Mutations in a minibinder against a Desulfomicrobium WXG100 protein

The target is a Desulfomicrobium member of the WXG100 family (proteins of 100 residues with WXG), or possibly one domain of it.

Target sequence: MSWHSKAMASYDHGWSDYVKGLKQALIDLEQDITEAEKMSDTCTLEWCEAIEHVVDELSNAIYSIHEPVFSTDEQSQSIKDMRKRIHEIYHRYKMVKP

Starting binder sequence: GKEELLKMVEEIKDPEVRRLVRELVDDVYDYLNGIPEALSKRELKFRFKEIHDYVQSIPISDVDRRRARKIMVKLAKLALTKREQ

Predicted structure:
Amino acid sequence: MSWHSKAMASYDHGWSDYVKGLKQALIDLEQDITEAEKMSDTCTLEWCEAIEHVVDELSNAIYSIHEPVFSTDEQSQSIKDMRKRIHEIYHRYKMVKP
Amino acid sequence: GKEELLKMVEEIKDPEVRRLVRELVDDVYDYLNGIPEALSKRELKFRFKEIHDYVQSIPISDVDRRRARKIMVKLAKLALTKREQ
């Protein structure tokens, strides 16, 4: 996964760059779902199957975040927000799935 | 990578399906590599739909349908997860 590889390459600058990478991947996925919703029933079996894989993998990554002792309240809230958003994406995906 | 996918494409028996899926491999990798004339992500989505609809409309073996679907899912996942440099 390119987003996962990017996050790992930033490891030395810390956990916050990794979380930022996951947040960007989440934003990109939300846009993909939004576009699928706008294009009527055009989510092909192959494209939808790929979206499901990305949702599953990103969800696992987001729910697996371990907060270090030095995380800020803002960072903790951002993670809770990302978990809520990935949960909502899962429901939205089911609505575009043929 | 790309070479592995192209090897999988060559296993497709139907020559037109093989040609279309091979073109899709090239199109997705041009997009991933940032080639100036490459299709956009949205244009690729339409291209995926066109190829899907074509493959559904013709009488090919179940094996060829599965081969094409497997490659196309891998390609779609790559397109969906591209990171901007």

The structures and binding outcomes are computational predictions for each variant, not measurements.

Candidate 1. The pair p.Lys45His + p.Leu80Phe ranks far lower than the starting design, which is retained. Originally, binder Lys45 in helix 3 lies against target Met39 and Trp47, while Leu80 in helix 4 nestles among target Asp32, Trp47, Ala50, Ile51 and Val54. The model cannot place the mutant reliably. A rigid ring may fit poorly near Trp47, but the two effects cannot be separated.

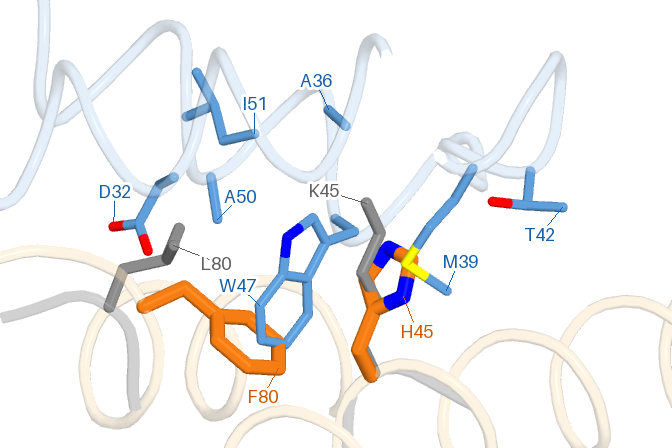
p.Lys45His + p.Leu80Phe laid onto the earlier pose, with old side chains gray, new ones orange and target residues, including Met39, Trp47 and Ile51, blue. Dashes in these pictures mark polar contacts in a single prediction; the discussion ignores those that don't recur across predictions.

Candidate 2. With p.Lys77Ile + p.Glu84Ser, the binder ranks higher and becomes the best design so far. In helix 4, position 77 gives up a salt bridge to target Glu57, keeps touching His53 and gains Ala50. Binder loop position 84 makes no stable contact before or after. A hydrophobic side chain plausibly suits the surface around Ala50, although either mutation could contribute.

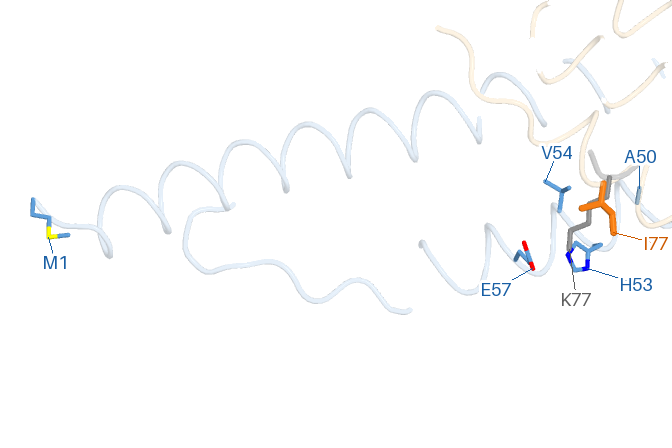
p.Lys77Ile beside target Ala50, His53, Val54 and Glu57.

Candidate 3. Together, p.Phe48Ala + p.His52Ala are predicted to be very harmful and are dropped. In binder helix 3, Phe48 rests on target Trp47, and His52 touches target Thr44 and hydrogen-bonds to Glu46. The alanines leave only a glancing contact with Glu46, and binder Ala79 also loses Trp47. Removing both rings probably hollows out the interface, despite new contacts between binder Arg83 and target Gly21.

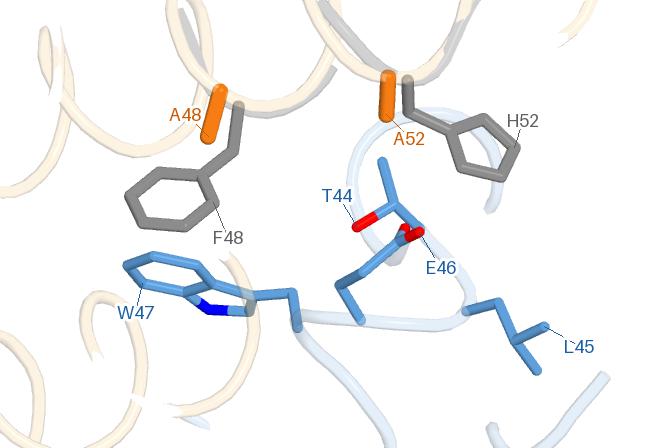
p.Phe48Ala + p.His52Ala with target Thr44, Leu45, Glu46 and Trp47.

Candidate 4. The combination p.Ile60Leu + p.Thr81Lys is more likely to bind, by the model, and both mutations carry forward. Binder loop position 60 has no lasting target contact in either form. In helix 4, Lys81 preserves threonine's contact with target Val54 and adds a salt bridge to Glu57. Lysine's reach and charge offer a likely explanation, though Leu60 may act indirectly.

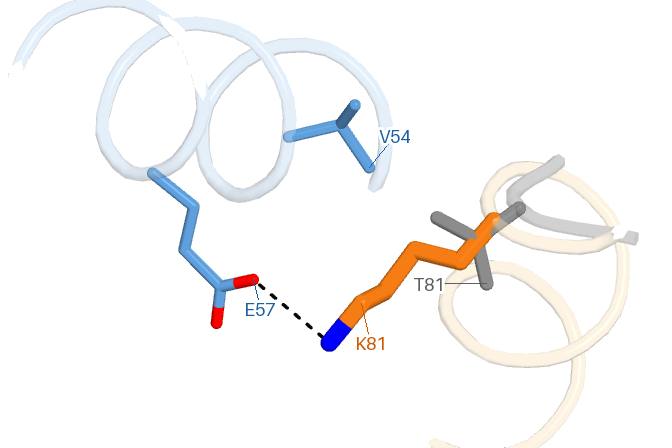
p.Thr81Lys with target Val54 and Glu57.

Candidate 5. The mutation p.Val73Asp ranks far below the best design so far and is discarded. Binder Val73, in helix 4, sits against target Glu46 and Glu49. Aspartate puts a negative charge beside both carboxylates, so repulsion is the probable cause. Contacts also disappear between binder His52 and target Leu45, and between binder Leu80 and target Val54.

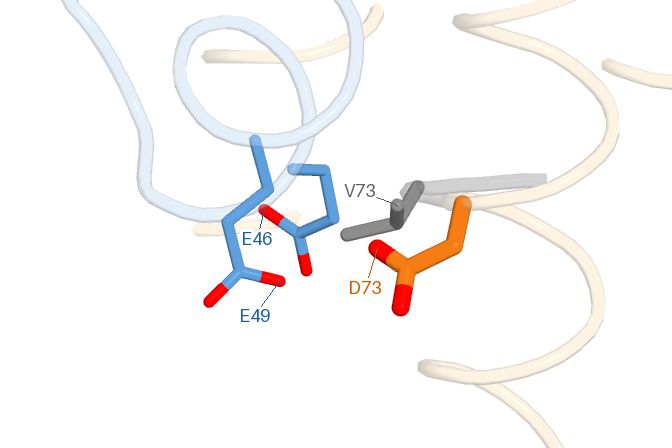
p.Val73Asp with target Glu46 and Glu49.

Candidate 6. Introducing p.Lys45Phe leaves the ranking about level, so lysine stays. In the best design so far, this helix 3 residue touches target Trp47. Phenylalanine covers both Trp47 and Met39, and binder Lys41 also reaches Trp47. The site appears to accommodate an aromatic ring without rewarding the added hydrophobic contact.

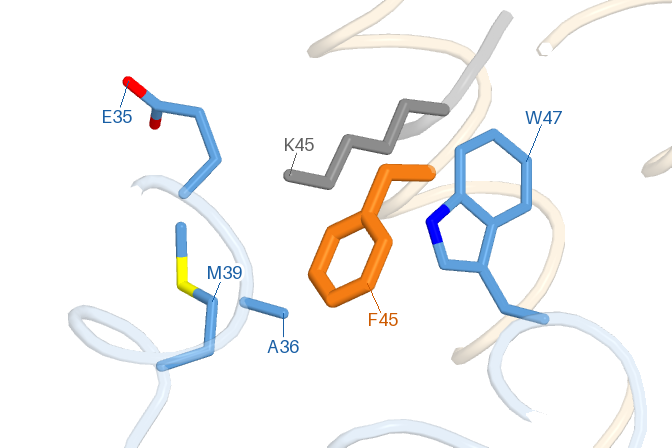
p.Lys45Phe near target Glu35, Met39 and Trp47.

Candidate 7. With p.Ser84Arg, the design is less likely to bind, by the model, and serine is kept. In the best design so far, binder loop residue Ser84 now hydrogen-bonds to target Asp28 through both side chain and backbone. Arginine instead bonds to the Asp28 backbone, touches Gln31 and forms salt bridges with Asp28 and Asp32. These plentiful contacts do not explain the drop; immobilizing a long, well-hydrated side chain may cost more than it returns.

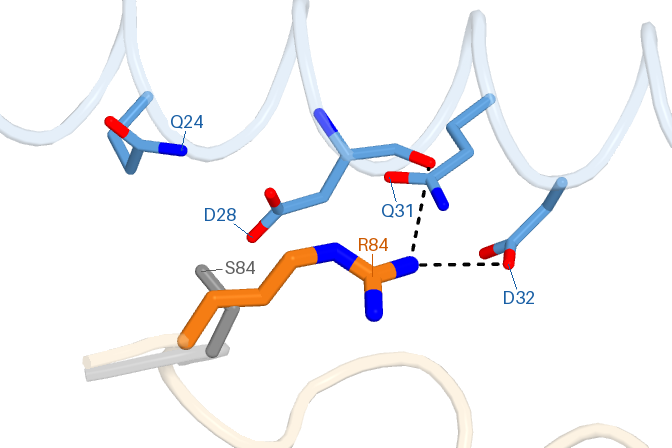
p.Ser84Arg with target Gln24, Asp28, Gln31 and Asp32.

Candidate 8. The pair p.Ile77Pro + p.Arg83Gly ranks much lower and is rejected. Beforehand, binder Ile77 meets target Ala50 and His53, and binder loop residue Arg83 meets target Gly21. Afterward, no dependable binding arrangement emerges. Proline lacks the backbone amide hydrogen a helix needs and may distort helix 4, while glycine may loosen the loop. Neither effect is isolated.

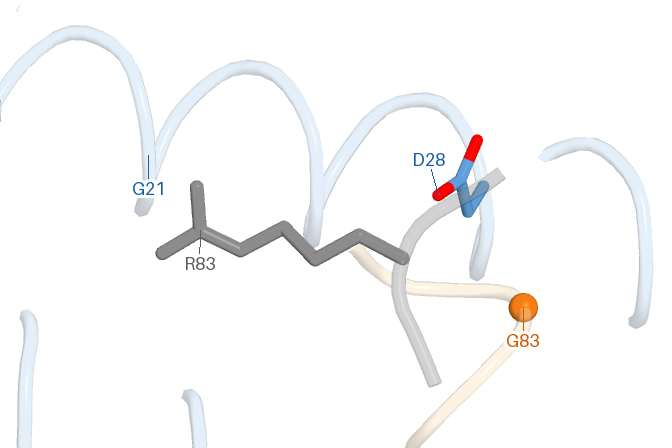
p.Arg83Gly with target Gly21 and Asp28.

Candidate 9. The mutation p.Ala76Ile is predicted to be harmless, but brings no gain and is not adopted. Binder Ala76 in helix 4 touches target Trp47, and isoleucine extends this to Glu46 and Ala50, while binder His52 loses target Leu45. There seems to be room for a larger side chain, with little need for one.

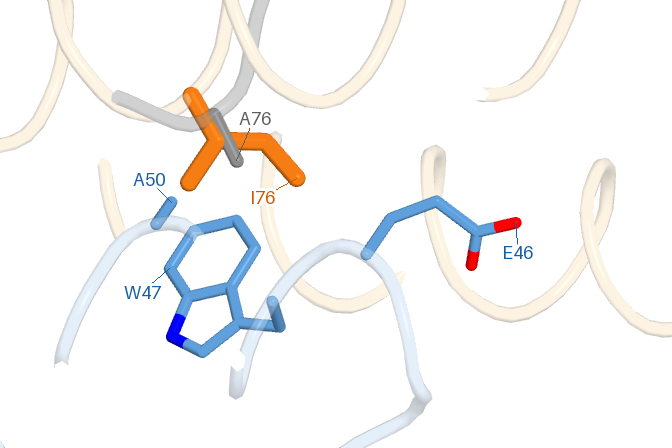
p.Ala76Ile beside target Glu46, Trp47 and Ala50.

Candidate 10. The mutation p.Lys45Arg is predicted to be helpful and joins the best design so far. From helix 3, arginine maintains lysine's contact with target Trp47, adds a salt bridge to Glu35, and both touches and hydrogen-bonds to Thr42. Binder Phe46 also gains Thr42, and binder Arg69 gains target Leu45. The broad guanidinium group probably links polar partners that neither lysine nor phenylalanine engages.

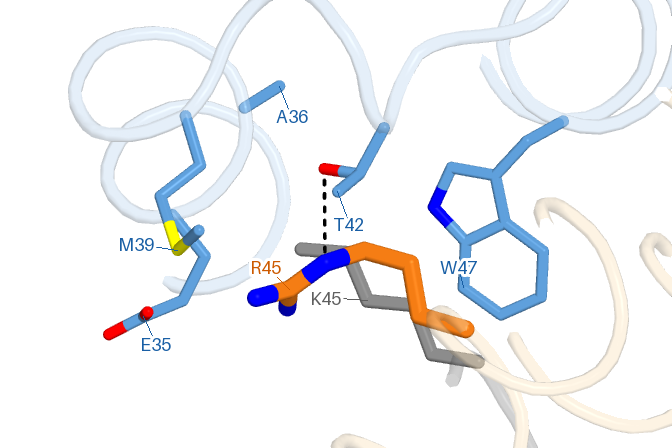
p.Lys45Arg among target Glu35, Met39, Thr42 and Trp47.

Candidate 11. With p.Val55Ala, the binder ranks about the same, and valine remains. This helix 3 position makes no persistent target contact with either side chain, which is consistent with the small truncation mattering little.

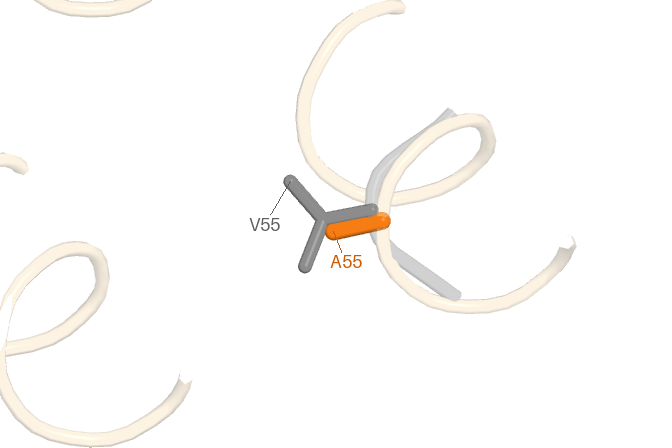
p.Val55Ala, with no target residue near enough to draw.

Candidate 12. The p.Arg83Leu variant is about as likely to bind, by the model, and is set aside. Binder loop residue Arg83 now only grazes target Gly21, Gln24 and Asp28, whereas leucine settles against Gln24 and Ala25. Binder Ala79 gains target Trp47, while binder Arg45 loses its packing against target Thr42. A charge at position 83 appears dispensable.

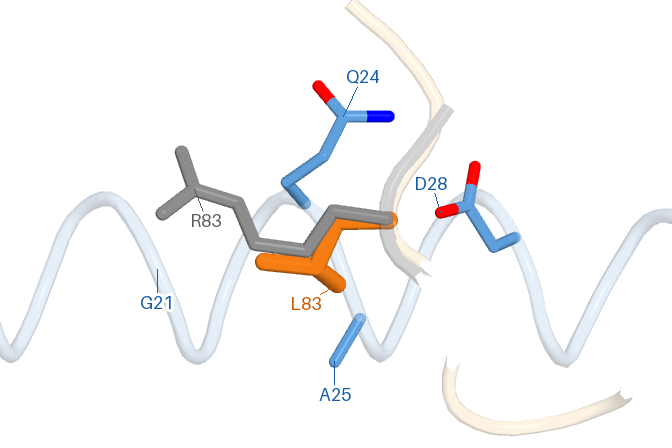
p.Arg83Leu with target Gly21, Gln24, Ala25 and Asp28.

Candidate 13. Introducing p.Ala79Leu sends the design far lower in the ranking, so alanine stays. Binder Ala79 in helix 4 just brushes target Trp47. Leucine makes fuller contact, but binder Arg45 and Phe46 both lose target Thr42, including the arginine's hydrogen bond. The extra bulk may shift how helix 3 sits on the target, gaining one contact at the expense of others.

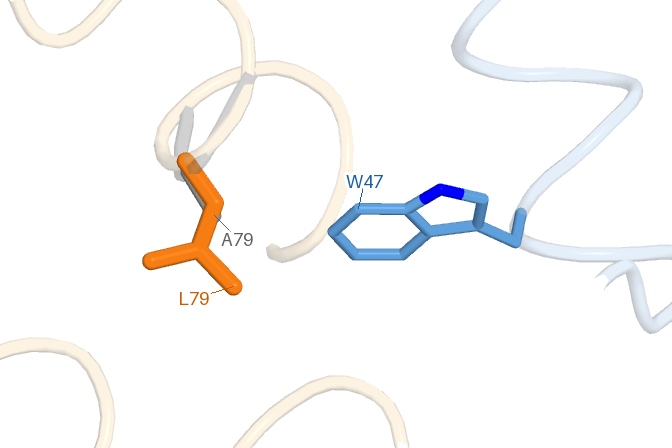
p.Ala79Leu next to target Trp47.

Candidate 14. Together, p.Lys49Arg + p.Ile77Lys are predicted to be harmful, and neither is kept. Binder Lys49 in helix 3 lies along target Asp41, Thr42 and Thr44; arginine retains only Asp41, adding a salt bridge to it. Binder Lys77 still touches target His53 but trades Ala50 for a salt bridge to Glu57. Both mutations exchange packing for charge pairing, and either could account for the decline.

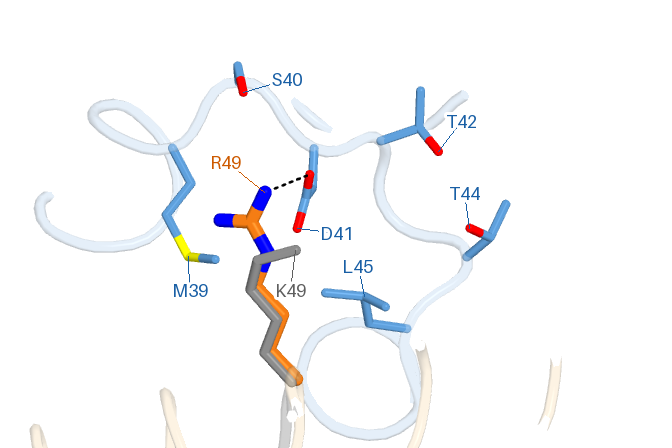
p.Lys49Arg near target Asp41, Thr42 and Thr44.

Candidate 15. The p.Arg69Leu variant ranks lower and is dropped. Binder Arg69 in helix 4 stretches across target Leu45 and Glu46 and forms a salt bridge with Glu49. Leucine keeps only the Glu46 contact. A long, positive side chain probably complements this acidic patch better than a shorter, nonpolar one.

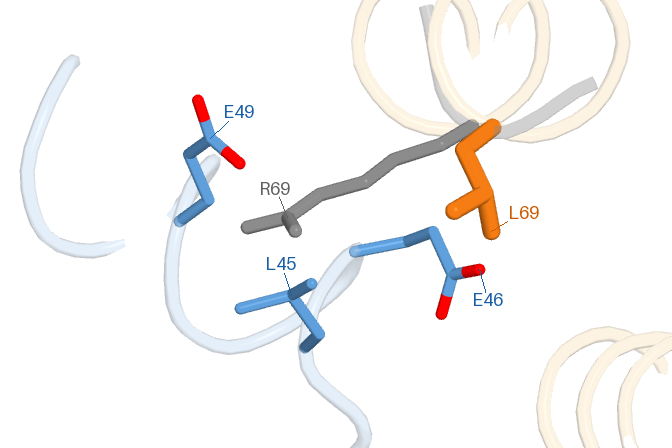
p.Arg69Leu with target Leu45, Glu46 and Glu49.

Candidate 16. With p.Ile77Lys + p.Ser84Phe, binding is less likely, by the model, and the best design so far stands. This time binder Lys77 retains target Ala50 and His53 while pairing with Glu57. Binder Phe84 replaces serine's hydrogen bonds to target Gln24 and Asp28 with packing against Trp3 and Ala25, and binder Arg83 gains a salt bridge to Asp28. The lost hydrogen bonds, the charge at position 77, or both may be responsible.

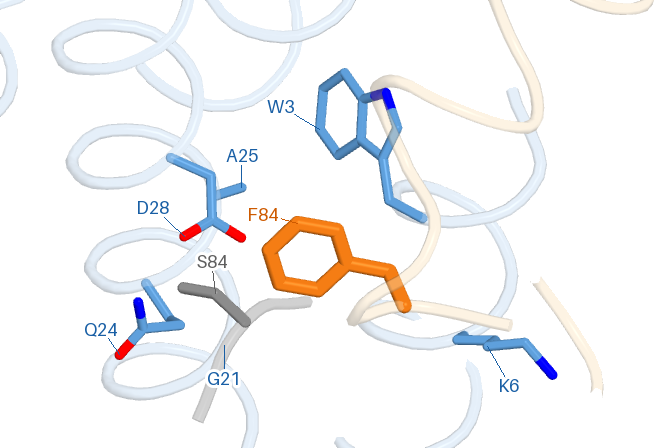
p.Ser84Phe near target Trp3, Gln24, Ala25 and Asp28, with the old binder laid onto the new pose.

Candidate 17. The mutation p.His52Asn is predicted to be harmful and is not retained. Binder His52 in helix 3 contacts target Thr44, Leu45 and Glu46. Asparagine preserves the Thr44 contact and the hydrogen bond to Glu46, but loses packing against Leu45 and Glu46. This suggests that the ring's surface matters beyond its hydrogen bond.

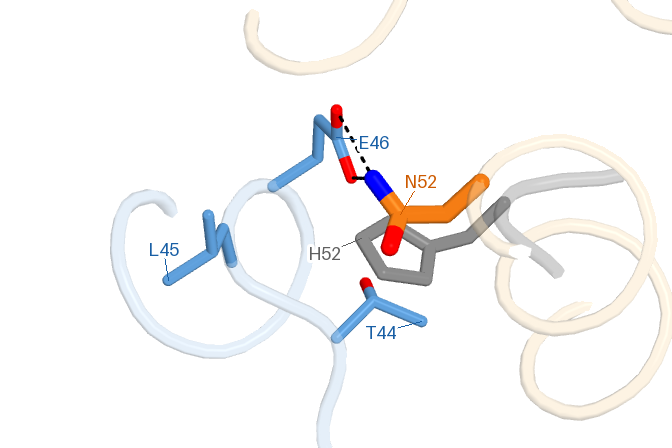
p.His52Asn beside target Thr44, Leu45 and Glu46.

Candidate 18. The pair p.Lys82Arg + p.Arg83Ile ranks roughly level and is not carried forward. Binder loop position 82 only skims target Asp28 in either form, while Ile83 replaces arginine's faint contacts with packing against target Gln24. These positions seem permissive. Binder Arg69 also loses its salt bridge to target Glu49, hinting that this bridge alone does not explain its value.

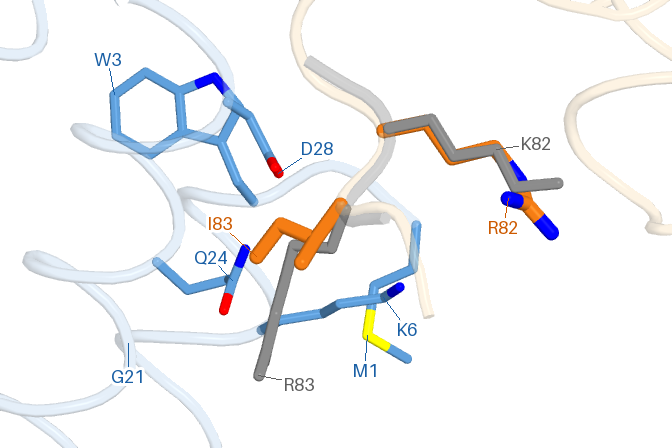
p.Lys82Arg + p.Arg83Ile near target Gly21, Gln24 and Asp28.

Candidate 19. The mutation p.Ile77Met is predicted to be harmless without helping, so isoleucine stays. Both side chains reach from helix 4 to target Ala50 and His53, suggesting that hydrophobic character matters more than exact shape. Elsewhere, binder Lys41 and Val73 gain packing against target Asp32 and Ala50, respectively, while binder Arg45 loses its salt bridge to target Glu35.

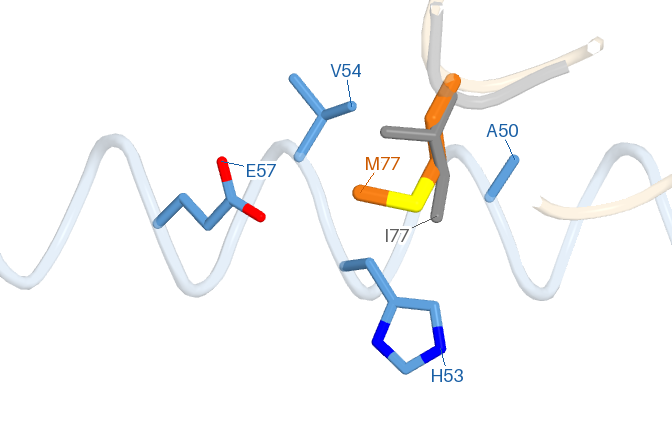
p.Ile77Met with target Ala50, His53, Val54 and Glu57.

The best design overall is candidate 10, which carries p.Lys45Arg + p.Ile60Leu + p.Lys77Ile + p.Thr81Lys + p.Glu84Ser. It ranks far higher than the starting design, and its interface is predicted with confidence.

Final binder sequence: GKEELLKMVEEIKDPEVRRLVRELVDDVYDYLNGIPEALSKRELRFRFKEIHDYVQSIPLSDVDRRRARKIMVKLAILALKKRSQ

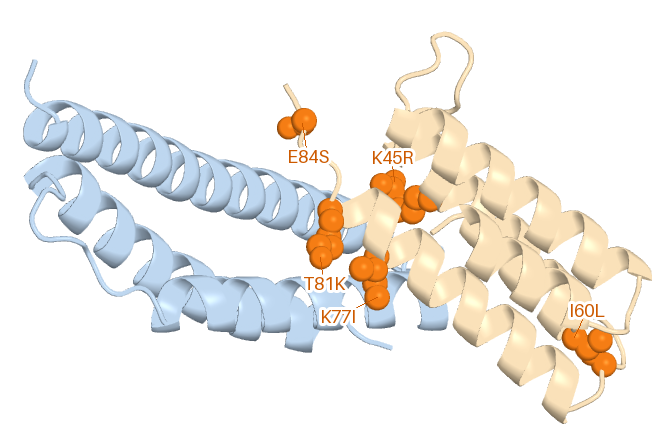
The whole final complex, with the target pale blue, the binder pale orange and side chains that differ from the start as orange spheres.

The predictions favor a binder whose helices 3 and 4 fit closely around target Trp47 and the nearby Ala50, Ile51 and Val54. Binder Phe48, Ala76 and Leu80 supply nonpolar contacts there, although their individual importance is not established. Isoleucine or methionine suits position 77. Binder His52 provides both ring packing and a hydrogen bond at target Glu46, with uncharged Val73 alongside.

Around this center, the favored design meets the acidic target with long, basic side chains. Single mutations support binder Arg45, facing target Glu35 and Thr42, and binder Arg69, facing target Leu45, Glu46 and Glu49. Support for binder Lys49 and Lys81 comes only from paired mutations, and the salt bridge from binder Lys41 to target Asp32 is untested. At binder position 84, small, polar serine is preferred to arginine beside target Asp28.

The predictions argue against a negative charge at binder position 73, leucine's bulk at 79, and shortening His52 or Arg69. Proline or lysine at 77 is also suspect, though only from paired mutations. Added salt bridges or packing do not reliably improve predicted binding, so each new contact should be weighed against those it displaces.